# Antibody substitutions against a Succinatimonas anti-sigma factor antagonist

Target, the anti-sigma factor antagonist from Succinatimonas: MKITPENFEKYTILTVEGRVDATTAETFYTQTAEFLEKDNKPLLLDFSNLEYISSAGLRSVLKIAKNCQTKHLFFACFALQKPVADVFKFSGFNTIIKIFADKDSAIASLTC

Starting Fv, with heavy (HC) and light (LC) chains each numbered sequentially: VH: QVQLQESGPGLVKPSETLSLTCTVSGYSSDSLSYLNWIRQPFGKGLEWMGYILNDELTRFNPSLKNRVTISRDTSKNQFSLKLSSVTAADTAVYYCARRDIDTRKEYWGQGTTVTVSS VL: DIQMTQSPSSLSASVGDRVTITCRASQDISNNLNWYQQKPGKAPKLLIYYTSSLQSGVPSRFSGSGSGTDYTFTISSLQPEDIATYFCQQGNRLPLTFGGGTKLEIK

In silico complex, binder last:
Amino acid sequence: MKITPENFEKYTILTVEGRVDATTAETFYTQTAEFLEKDNKPLLLDFSNLEYISSAGLRSVLKIAKNCQTKHLFFACFALQKPVADVFKFSGFNTIIKIFADKDSAIASLTC
Amino acid sequence: QVQLQESGPGLVKPSETLSLTCTVSGYSSDSLSYLNWIRQPFGKGLEWMGYILNDELTRFNPSLKNRVTISRDTSKNQFSLKLSSVTAADTAVYYCARRDIDTRKEYWGQGTTVTVSS
Amino acid sequence: DIQMTQSPSSLSASVGDRVTITCRASQDISNNLNWYQQKPGKAPKLLIYYTSSLQSGVPSRFSGSGSGTDYTFTISSLQPEDIATYFCQQGNRLPLTFGGGTKLEIK
Repeated sequence: MKITPENFEKYTILTVEGRVDATTAETFYTQTAEFLEKDNKPLLLDFSNLEYISSAGLRSVLKIAKNCQTKHLFFACFALQKPVADVFKFSGFNTIIKIFADKDSAIASLTC
Repeated sequence: QVQLQESGPGLVKPSETLSLTCTVSGYSSDSLSYLNWIRQPFGKGLEWMGYILNDELTRFNPSLKNRVTISRDTSKNQFSLKLSSVTAADTAVYYCARRDIDTRKEYWGQGTTVTVSS
Repeated sequence: DIQMTQSPSSLSASVGDRVTITCRASQDISNNLNWYQQKPGKAPKLLIYYTSSLQSGVPSRFSGSGSGTDYTFTISSLQPEDIATYFCQQGNRLPLTFGGGTKLEIK
């Protein structure tokens, strides 16, 4: 599991690669929380290279979403591969986490 | 075996706050769960009031906007409903319900009747 | 809000009959449709989730089908213990919404 940041003036994009499972979920959370704390900006997660997410990974996403809500910061995920999108759908997370088809639509939502 | 039990006053005066607690007992995994409040007026359908997801995020039915608070006390294995400014239209059977994400198992309390009357 | 229109509102059938209940959503709910059974004086019980998946311990005479806005619940051979009110519920968008219910009675 690898996280690559892109820090823009008005938002941060974190590209998440590989798997977010029971062995990587804590690292995923702590690294993301560090970027959020340092930059204190809207956070977008690029899931285009995320191959798998477990319930431990969903818990980490939930904690990130809560942190953003507490700070009044926009939070969204985009470009989910079908297996990961199905996990969000069956868990109901697609109704509580903002999810966009691609980067451009996620960025466009920041200005609305 | 997970069991849910609603508790609270059966009679509430108009304009006051309805307050209910759901106690969760028995074996419970650490998996993510939706903790819901649902109500049913006598002889009528079911209305979802809201939930708390684990103990992080809450969502509420817009029809009850600004009147509903849902909270969780994990140390007591409880989650609670507050409904402010009640009227006779809030008279119903109130259910708490838990749905585990991993297993998709649902557990419902038996329901508690709340009457709003002077 | 997504309105769920359930029909019929009541139904009377004989033991052994095939029973069909329909549910229509006001917009596409992408198969996120559940079916509940509620016996008098009891809490609702989930029978079928995500259109057609049976909950653990639910008899195989219960089934569900559908897509888009139109969904169907079927009891293949009605049993005496199936006397209940049945509700559909969509989970595709908040608020979660239920159909008006179908009261099933035995002739």

Every complex described here is a model, and every binding outcome is a prediction rather than a measurement.

## 1. LC N92→Y

In the starting design, our first parent, LC N92 only grazes target T95. Tyrosine brings a large predicted loss. The ring merely brushes target N94 and T95, while HC R59 loses its hydrogen bond to the target I96 backbone. The added bulk may disturb this edge of the interface.

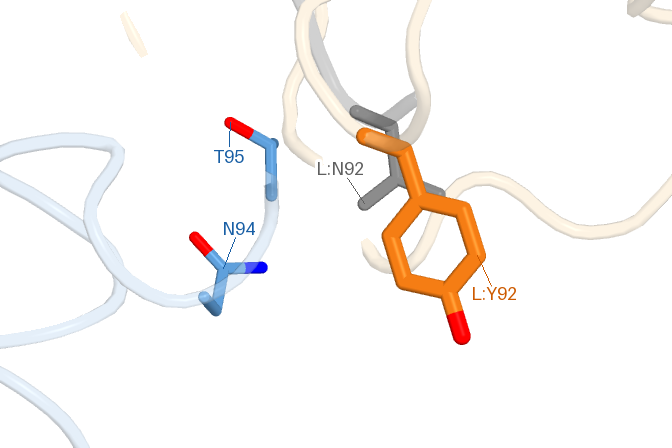
LC N92→Y beside target N94 and T95, with the old side chain gray, the new one orange and target residues blue. Dashes in these pictures mark polar contacts in a single prediction; the description keeps to bonds found in a majority of the models.

## 2. HC L32→E

HC L32, in CDR-H1, rests against target L58, R59 and F93. Computed binding goes down sharply. Glutamate forms a salt bridge with target R59 and reaches L62, but leaves L58 and F93, and several CDR-H2 contacts rearrange. The salt bridge probably cannot repay the cost of putting a charge beside this nonpolar patch.

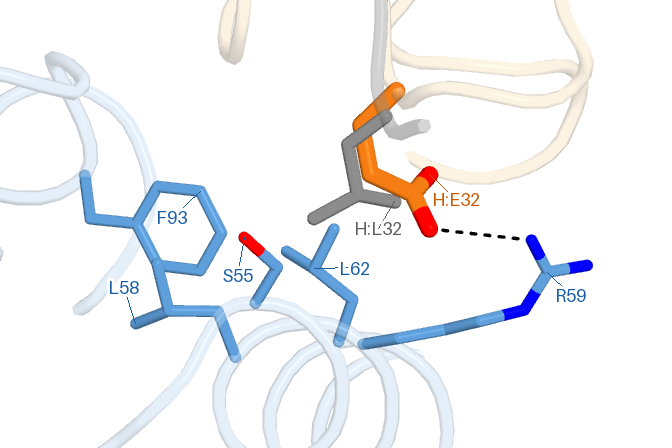
HC L32→E with target S55, L58, R59, L62 and F93.

## 3. HC L32→Q + LC S30→W

The same leucine leaves its patch, this time along with LC S30, which skims target K89. The result is a large predicted loss. Glutamine hydrogen-bonds to the target S55 backbone and keeps R59, giving up L58 and F93. Tryptophan gains no firmer hold on K89. Either substitution could be responsible.

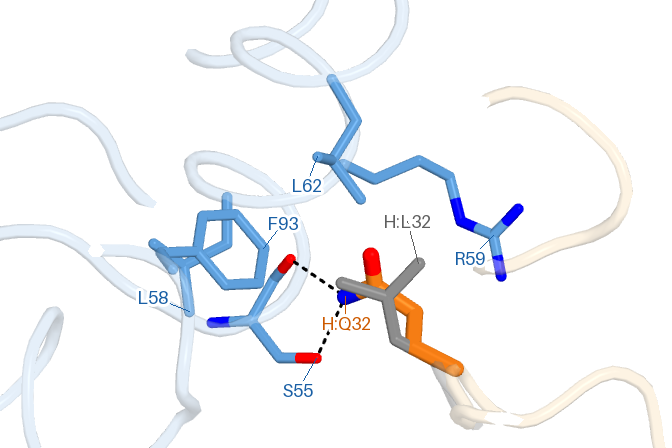
HC L32→Q with target S55, L58, R59, L62 and F93.

## 4. HC D102→E

HC D102, in CDR-H3, hydrogen-bonds to target S55. Lengthening it leaves computed binding about level, and the parent stays. Glutamate makes only glancing contact with S55, so that hydrogen bond appears dispensable.

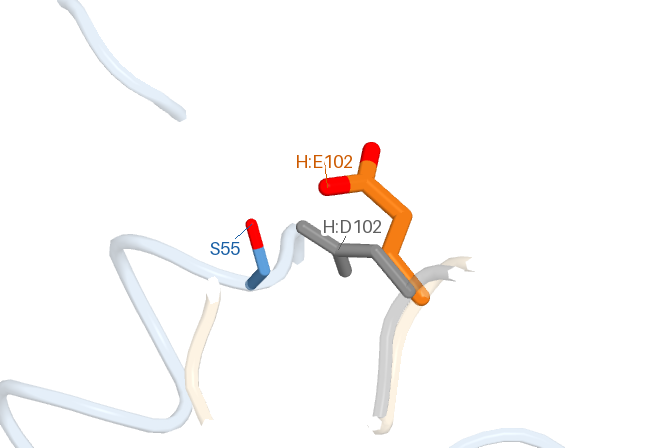
HC D102→E beside target S55.

## 5. LC N32→L

LC N32, in CDR-L1, has no consistent partner on the target. The prediction hardly moves, so leucine is not kept. It lies along target K89, while HC L57 slips off target K66, and the two effects may cancel.

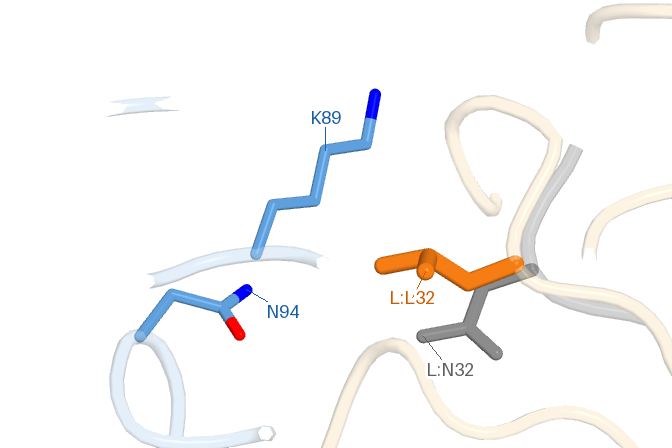
LC N32→L with target K89 and N94.

## 6. HC E56→R + LC S30→Y

HC E56 sits against target L62 and K66, hydrogen-bonding to the lysine through its backbone, and LC S30 lies at the fringe by target K89. Computed binding falls steeply. The complex cannot be modeled reliably, so there are no new contacts to read. Arginine near target K66 could be repulsive, but this is also another loss involving an aromatic at LC 30.

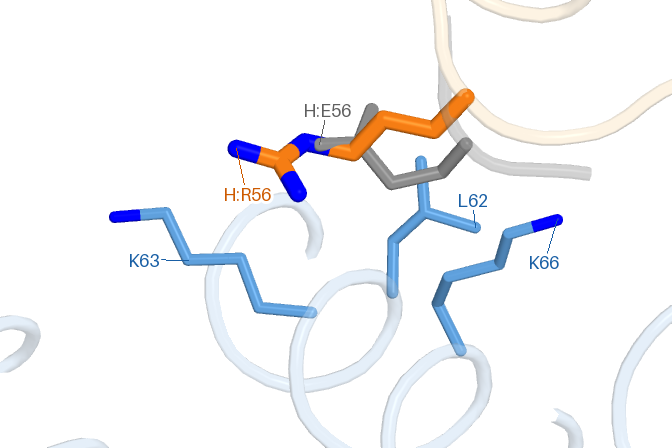
HC E56→R with target L62, K63 and K66.

## 7. HC S31→R + HC D102→N

HC S31 lightly touches target R59, and HC D102 bonds to target S55. This mutant gives a predicted loss. Asparagine preserves the S55 bond, arginine remains peripheral, and HC I101 loses target F93. Both substitutions make the binder more positive near target R59, a plausible cost that cannot be assigned to either alone.

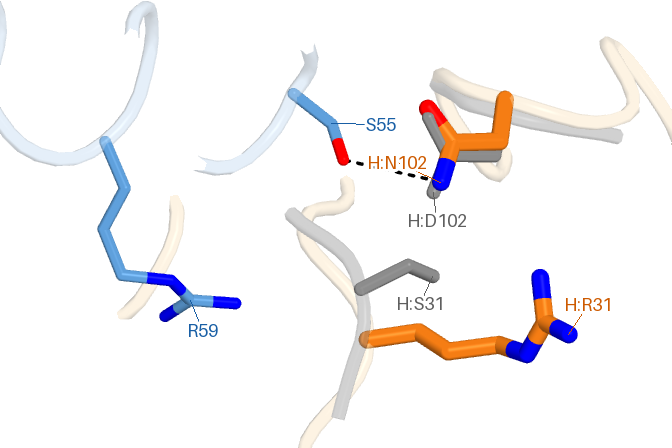
HC S31→R + HC D102→N with target S55 and R59.

## 8. HC S31→D + HC R59→K

HC S31 is again the residue skimming target R59. The binder's own R59, in CDR-H2, leans on target I96 and hydrogen-bonds to its backbone. Computed binding is essentially unchanged, and neither substitution is retained. Lysine keeps the I96 packing without the bond, and aspartate forms no salt bridge with target R59.

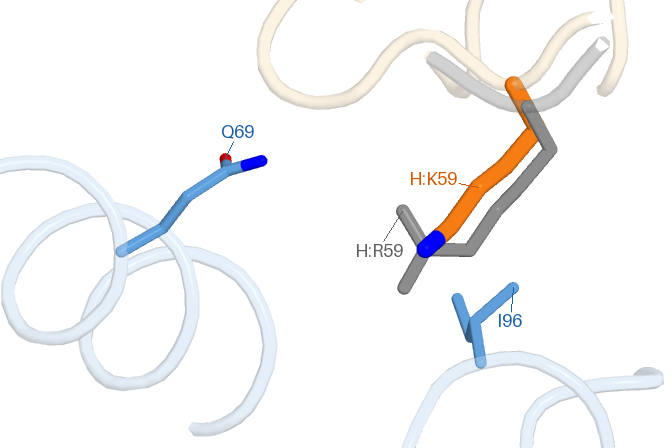
HC R59→K with target Q69 and I96.

## 9. HC Y34→F + HC R104→Y

HC Y34 contacts target S91 and hydrogen-bonds to its backbone, while HC R104 just reaches target F90. The pair yields a predicted gain and becomes the parent. Phenylalanine settles against target G92, and tyrosine against F90. Target T95 also picks up a hydrogen bond from HC Y51 and packing from LC L94. Dropping the hydroxyl may let the ring seat better, and an aromatic suits F90, but their contributions are not separated.

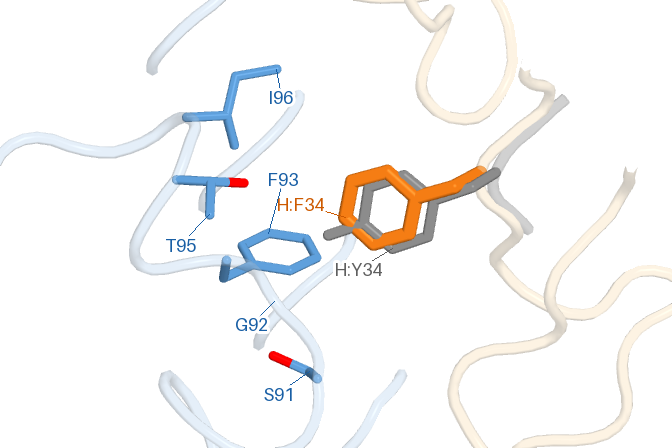
HC Y34→F with target S91, G92, F93, T95 and I96.

## 10. HC D55→F

HC D55, in CDR-H2, makes no lasting contact with the target. Computed binding goes up, and phenylalanine is carried forward. The ring spreads across target R59, L62, K63 and K66, and HC R99 gains a bond to the target F90 backbone, although HC L53 and E56 lose contacts. The likely benefit is covering the leucine and the aliphatic stems of the basic residues around it.

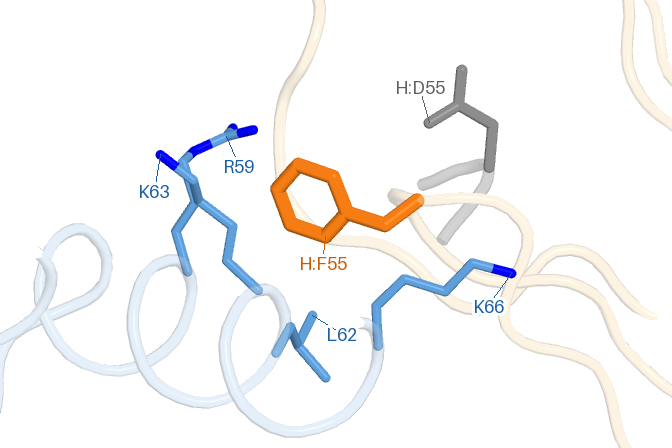
HC D55→F with target R59, L62, K63 and K66.

## 11. HC F34→R + HC Y51→Q

HC F34 lies against target G92, and HC Y51 hydrogen-bonds to the side chain and backbone of target T95. Replacing both causes a large predicted loss. Arginine hovers near target S91, G92 and T95, glutamine scarcely reaches I96, and HC L57 loses I96. Flexible polar side chains seem unable to fill the space these rings occupy.

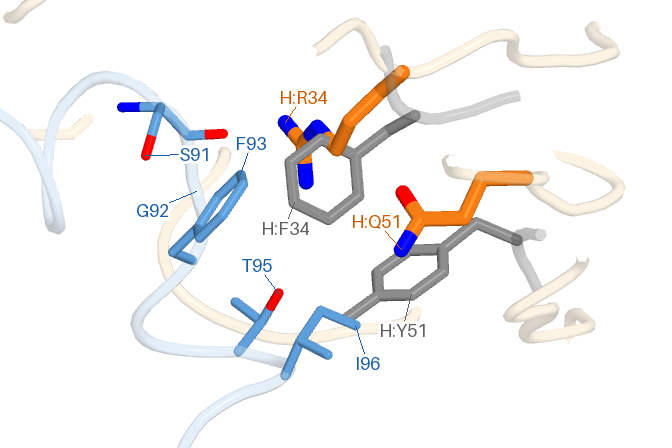
HC F34→R + HC Y51→Q with target S91, G92, F93, T95 and I96.

## 12. HC L57→I + HC R59→K

HC L57 spans target L62, K66 and I96, and HC R59 both touches I96 and bonds to its backbone. Computed binding goes down. Isoleucine no longer reaches I96, and lysine again lacks the hydrogen bond. Since lysine was tolerated in mutant 8, the branched isoleucine is the likelier cause, though the parent and partner substitution differ.

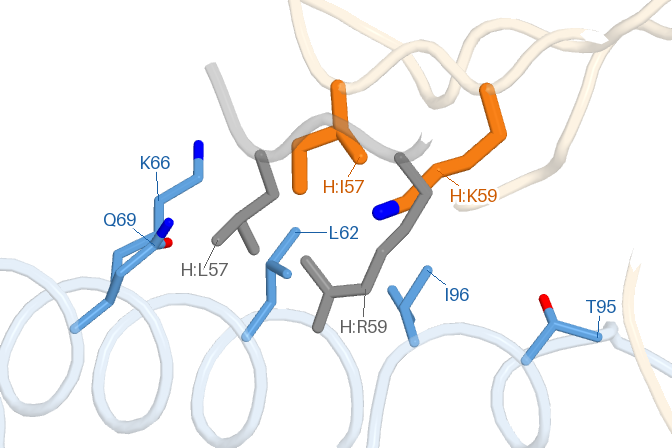
HC L57→I + HC R59→K with target L62, K66, Q69, T95 and I96.

## 13. LC L94→F

LC L94, in CDR-L3, nestles against target T95. A large predicted loss follows. Phenylalanine keeps only a faint contact with T95, suggesting that the rigid ring does not fit where leucine does.

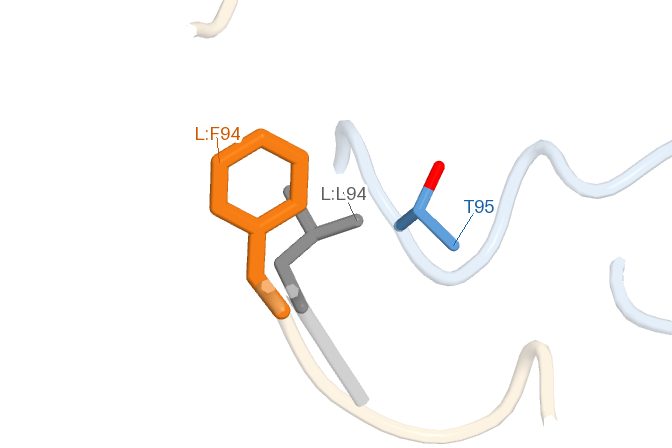
LC L94→F beside target T95.

## 14. HC I101→V + HC Y104→N

In CDR-H3, HC I101 touches target S91 and F93, and HC Y104 covers F90 and S91. Computed binding holds about steady, and the parent remains. Valine keeps isoleucine's partners, but asparagine largely lets go, and HC R99 loses its bond to target F90. This hints that HC F34 mattered more than the tyrosine in mutant 9.

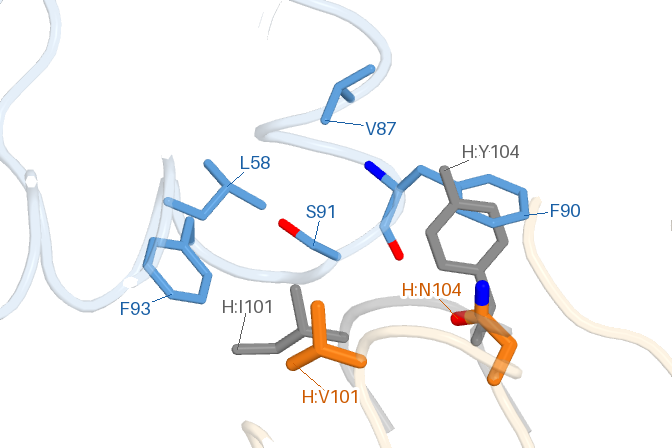
HC I101→V + HC Y104→N with target L58, V87, F90, S91 and F93.

## 15. HC S31→R + LC L94→F

HC S31 sits loosely by target R59, and LC L94 lies snugly against target T95. Again computed binding drops a long way. Arginine stays marginal, and phenylalanine has no stable target contact. Mutant 13 shows that the phenylalanine alone can account for a loss of this size.

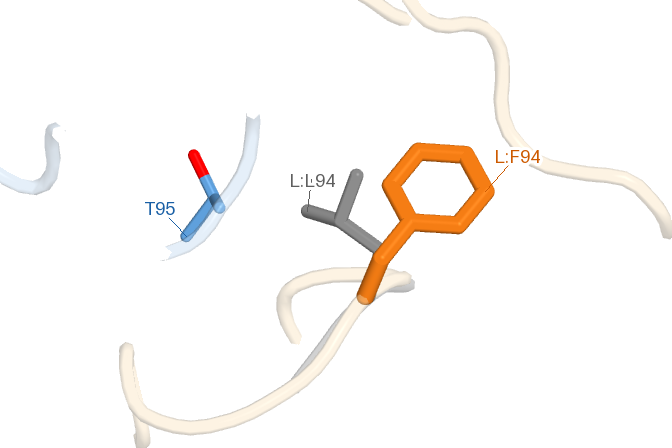
LC L94→F next to target T95.

## 16. HC L32→Q

In the current parent, HC L32 contacts target S55, L58 and R59. Glutamine alone makes little predicted difference and is not adopted. It hydrogen-bonds to the backbones of target S55 and R59, perhaps offsetting the lost L58 packing. This points toward the tryptophan as the problem in mutant 3, and toward charge in mutant 2, although both had an earlier parent.

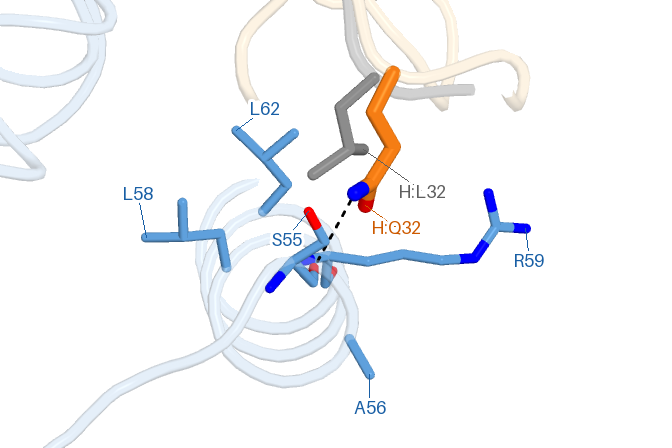
HC L32→Q with target S55, A56, L58, R59 and L62.

## 17. HC N54→Q + LC Y50→L

HC N54 is only just in reach of target R59, while LC Y50 lies over target K89 and F90. This mutant shows a predicted gain and takes over as parent. Glutamine hydrogen-bonds to target K66, and leucine fits against D86 and K89. HC L53 regains target F93, and HC I101 adds S55 and L58. The longer amide, the smaller hydrophobe or both may let the interface close more tightly.

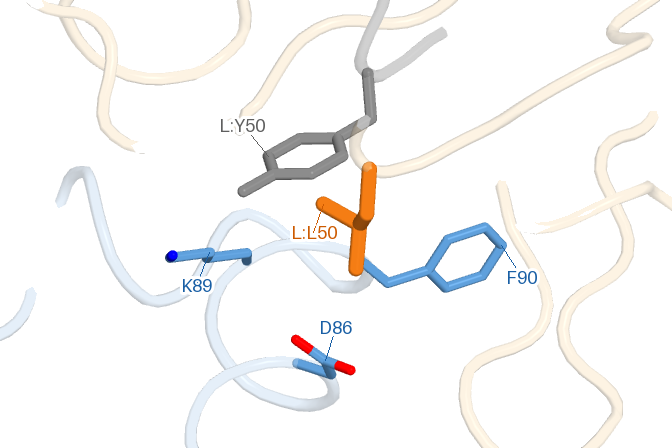
LC Y50→L with target D86, K89 and F90.

## 18. HC D30→G + HC Y51→F

HC D30 bonds to target R59 through its backbone, and HC Y51 hydrogen-bonds to target T95. Computed binding stays much the same, so the parent stands. Glycine loses contact, and phenylalanine shifts onto target I96. HC Q54 switches from target K66 to R59, and HC E56 loses a salt bridge to K66. At HC 51, the ring seems to matter more than its hydroxyl.

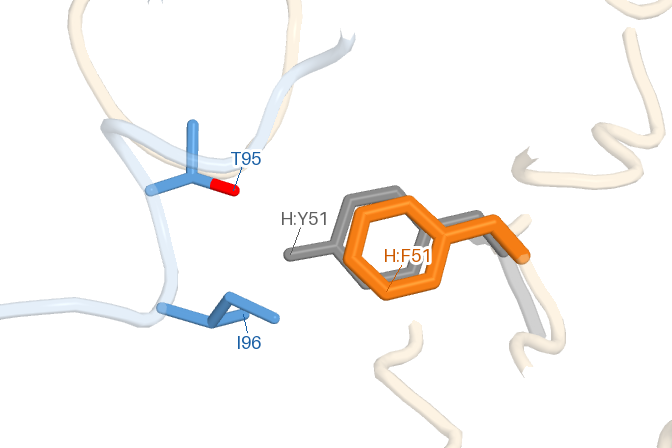
HC Y51→F with target T95 and I96.

## The final design

Mutant 17 is the best overall, with a large predicted gain over the start and a confidently modeled interface. It carries HC Y34→F + HC N54→Q + HC D55→F + HC R104→Y + LC Y50→L.

Final sequence: VH: QVQLQESGPGLVKPSETLSLTCTVSGYSSDSLSFLNWIRQPFGKGLEWMGYILQFELTRFNPSLKNRVTISRDTSKNQFSLKLSSVTAADTAVYYCARRDIDTYKEYWGQGTTVTVSS VL: DIQMTQSPSSLSASVGDRVTITCRASQDISNNLNWYQQKPGKAPKLLIYLTSSLQSGVPSRFSGSGSGTDYTFTISSLQPEDIATYFCQQGNRLPLTFGGGTKLEIK

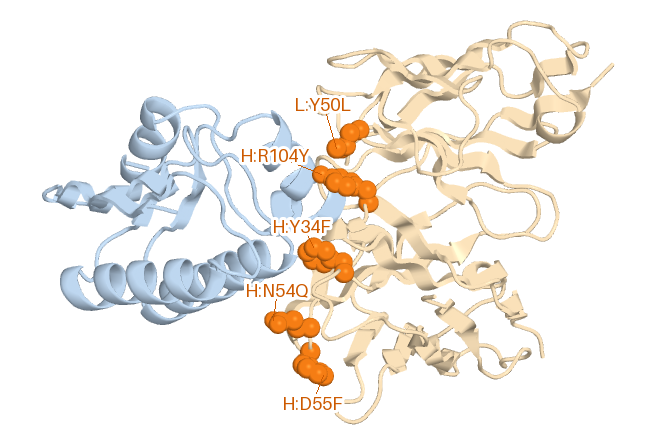
The whole final complex, with the target pale blue, the binder pale orange and side chains that differ from the start as orange spheres.

## What this target wants

The predictions favor nonpolar cover for target L58, L62, F93 and I96 and the neighboring S91 and G92. HC L32, F34, L53, L57 and I101 supply it. Phenylalanine suits HC 34, leucine seems preferable at HC 57, and either tyrosine or phenylalanine serves at HC 51. Neutral glutamine is tolerated at HC 32, as is valine at HC 101.

Along the target's basic stretch from R59 to K66, the models favor phenylalanine at HC 55, the only substitution to give a predicted gain alone, although its contacts are not steady in the final complex. HC Q54 and E56 provide polar partners for target K66. On the light chain, leucine fits at LC 94 against target T95 and at LC 50 against D86 and K89. HC 102 and 104 appear more forgiving.

The predictions argue against glutamate at HC 32, against replacing the HC 34 and 51 rings together with polar side chains, and against aromatics at LC 92 or 94. Aromatics at LC 30 and arginine at HC 31 or 56 are also suspect, though they appear only in paired substitutions.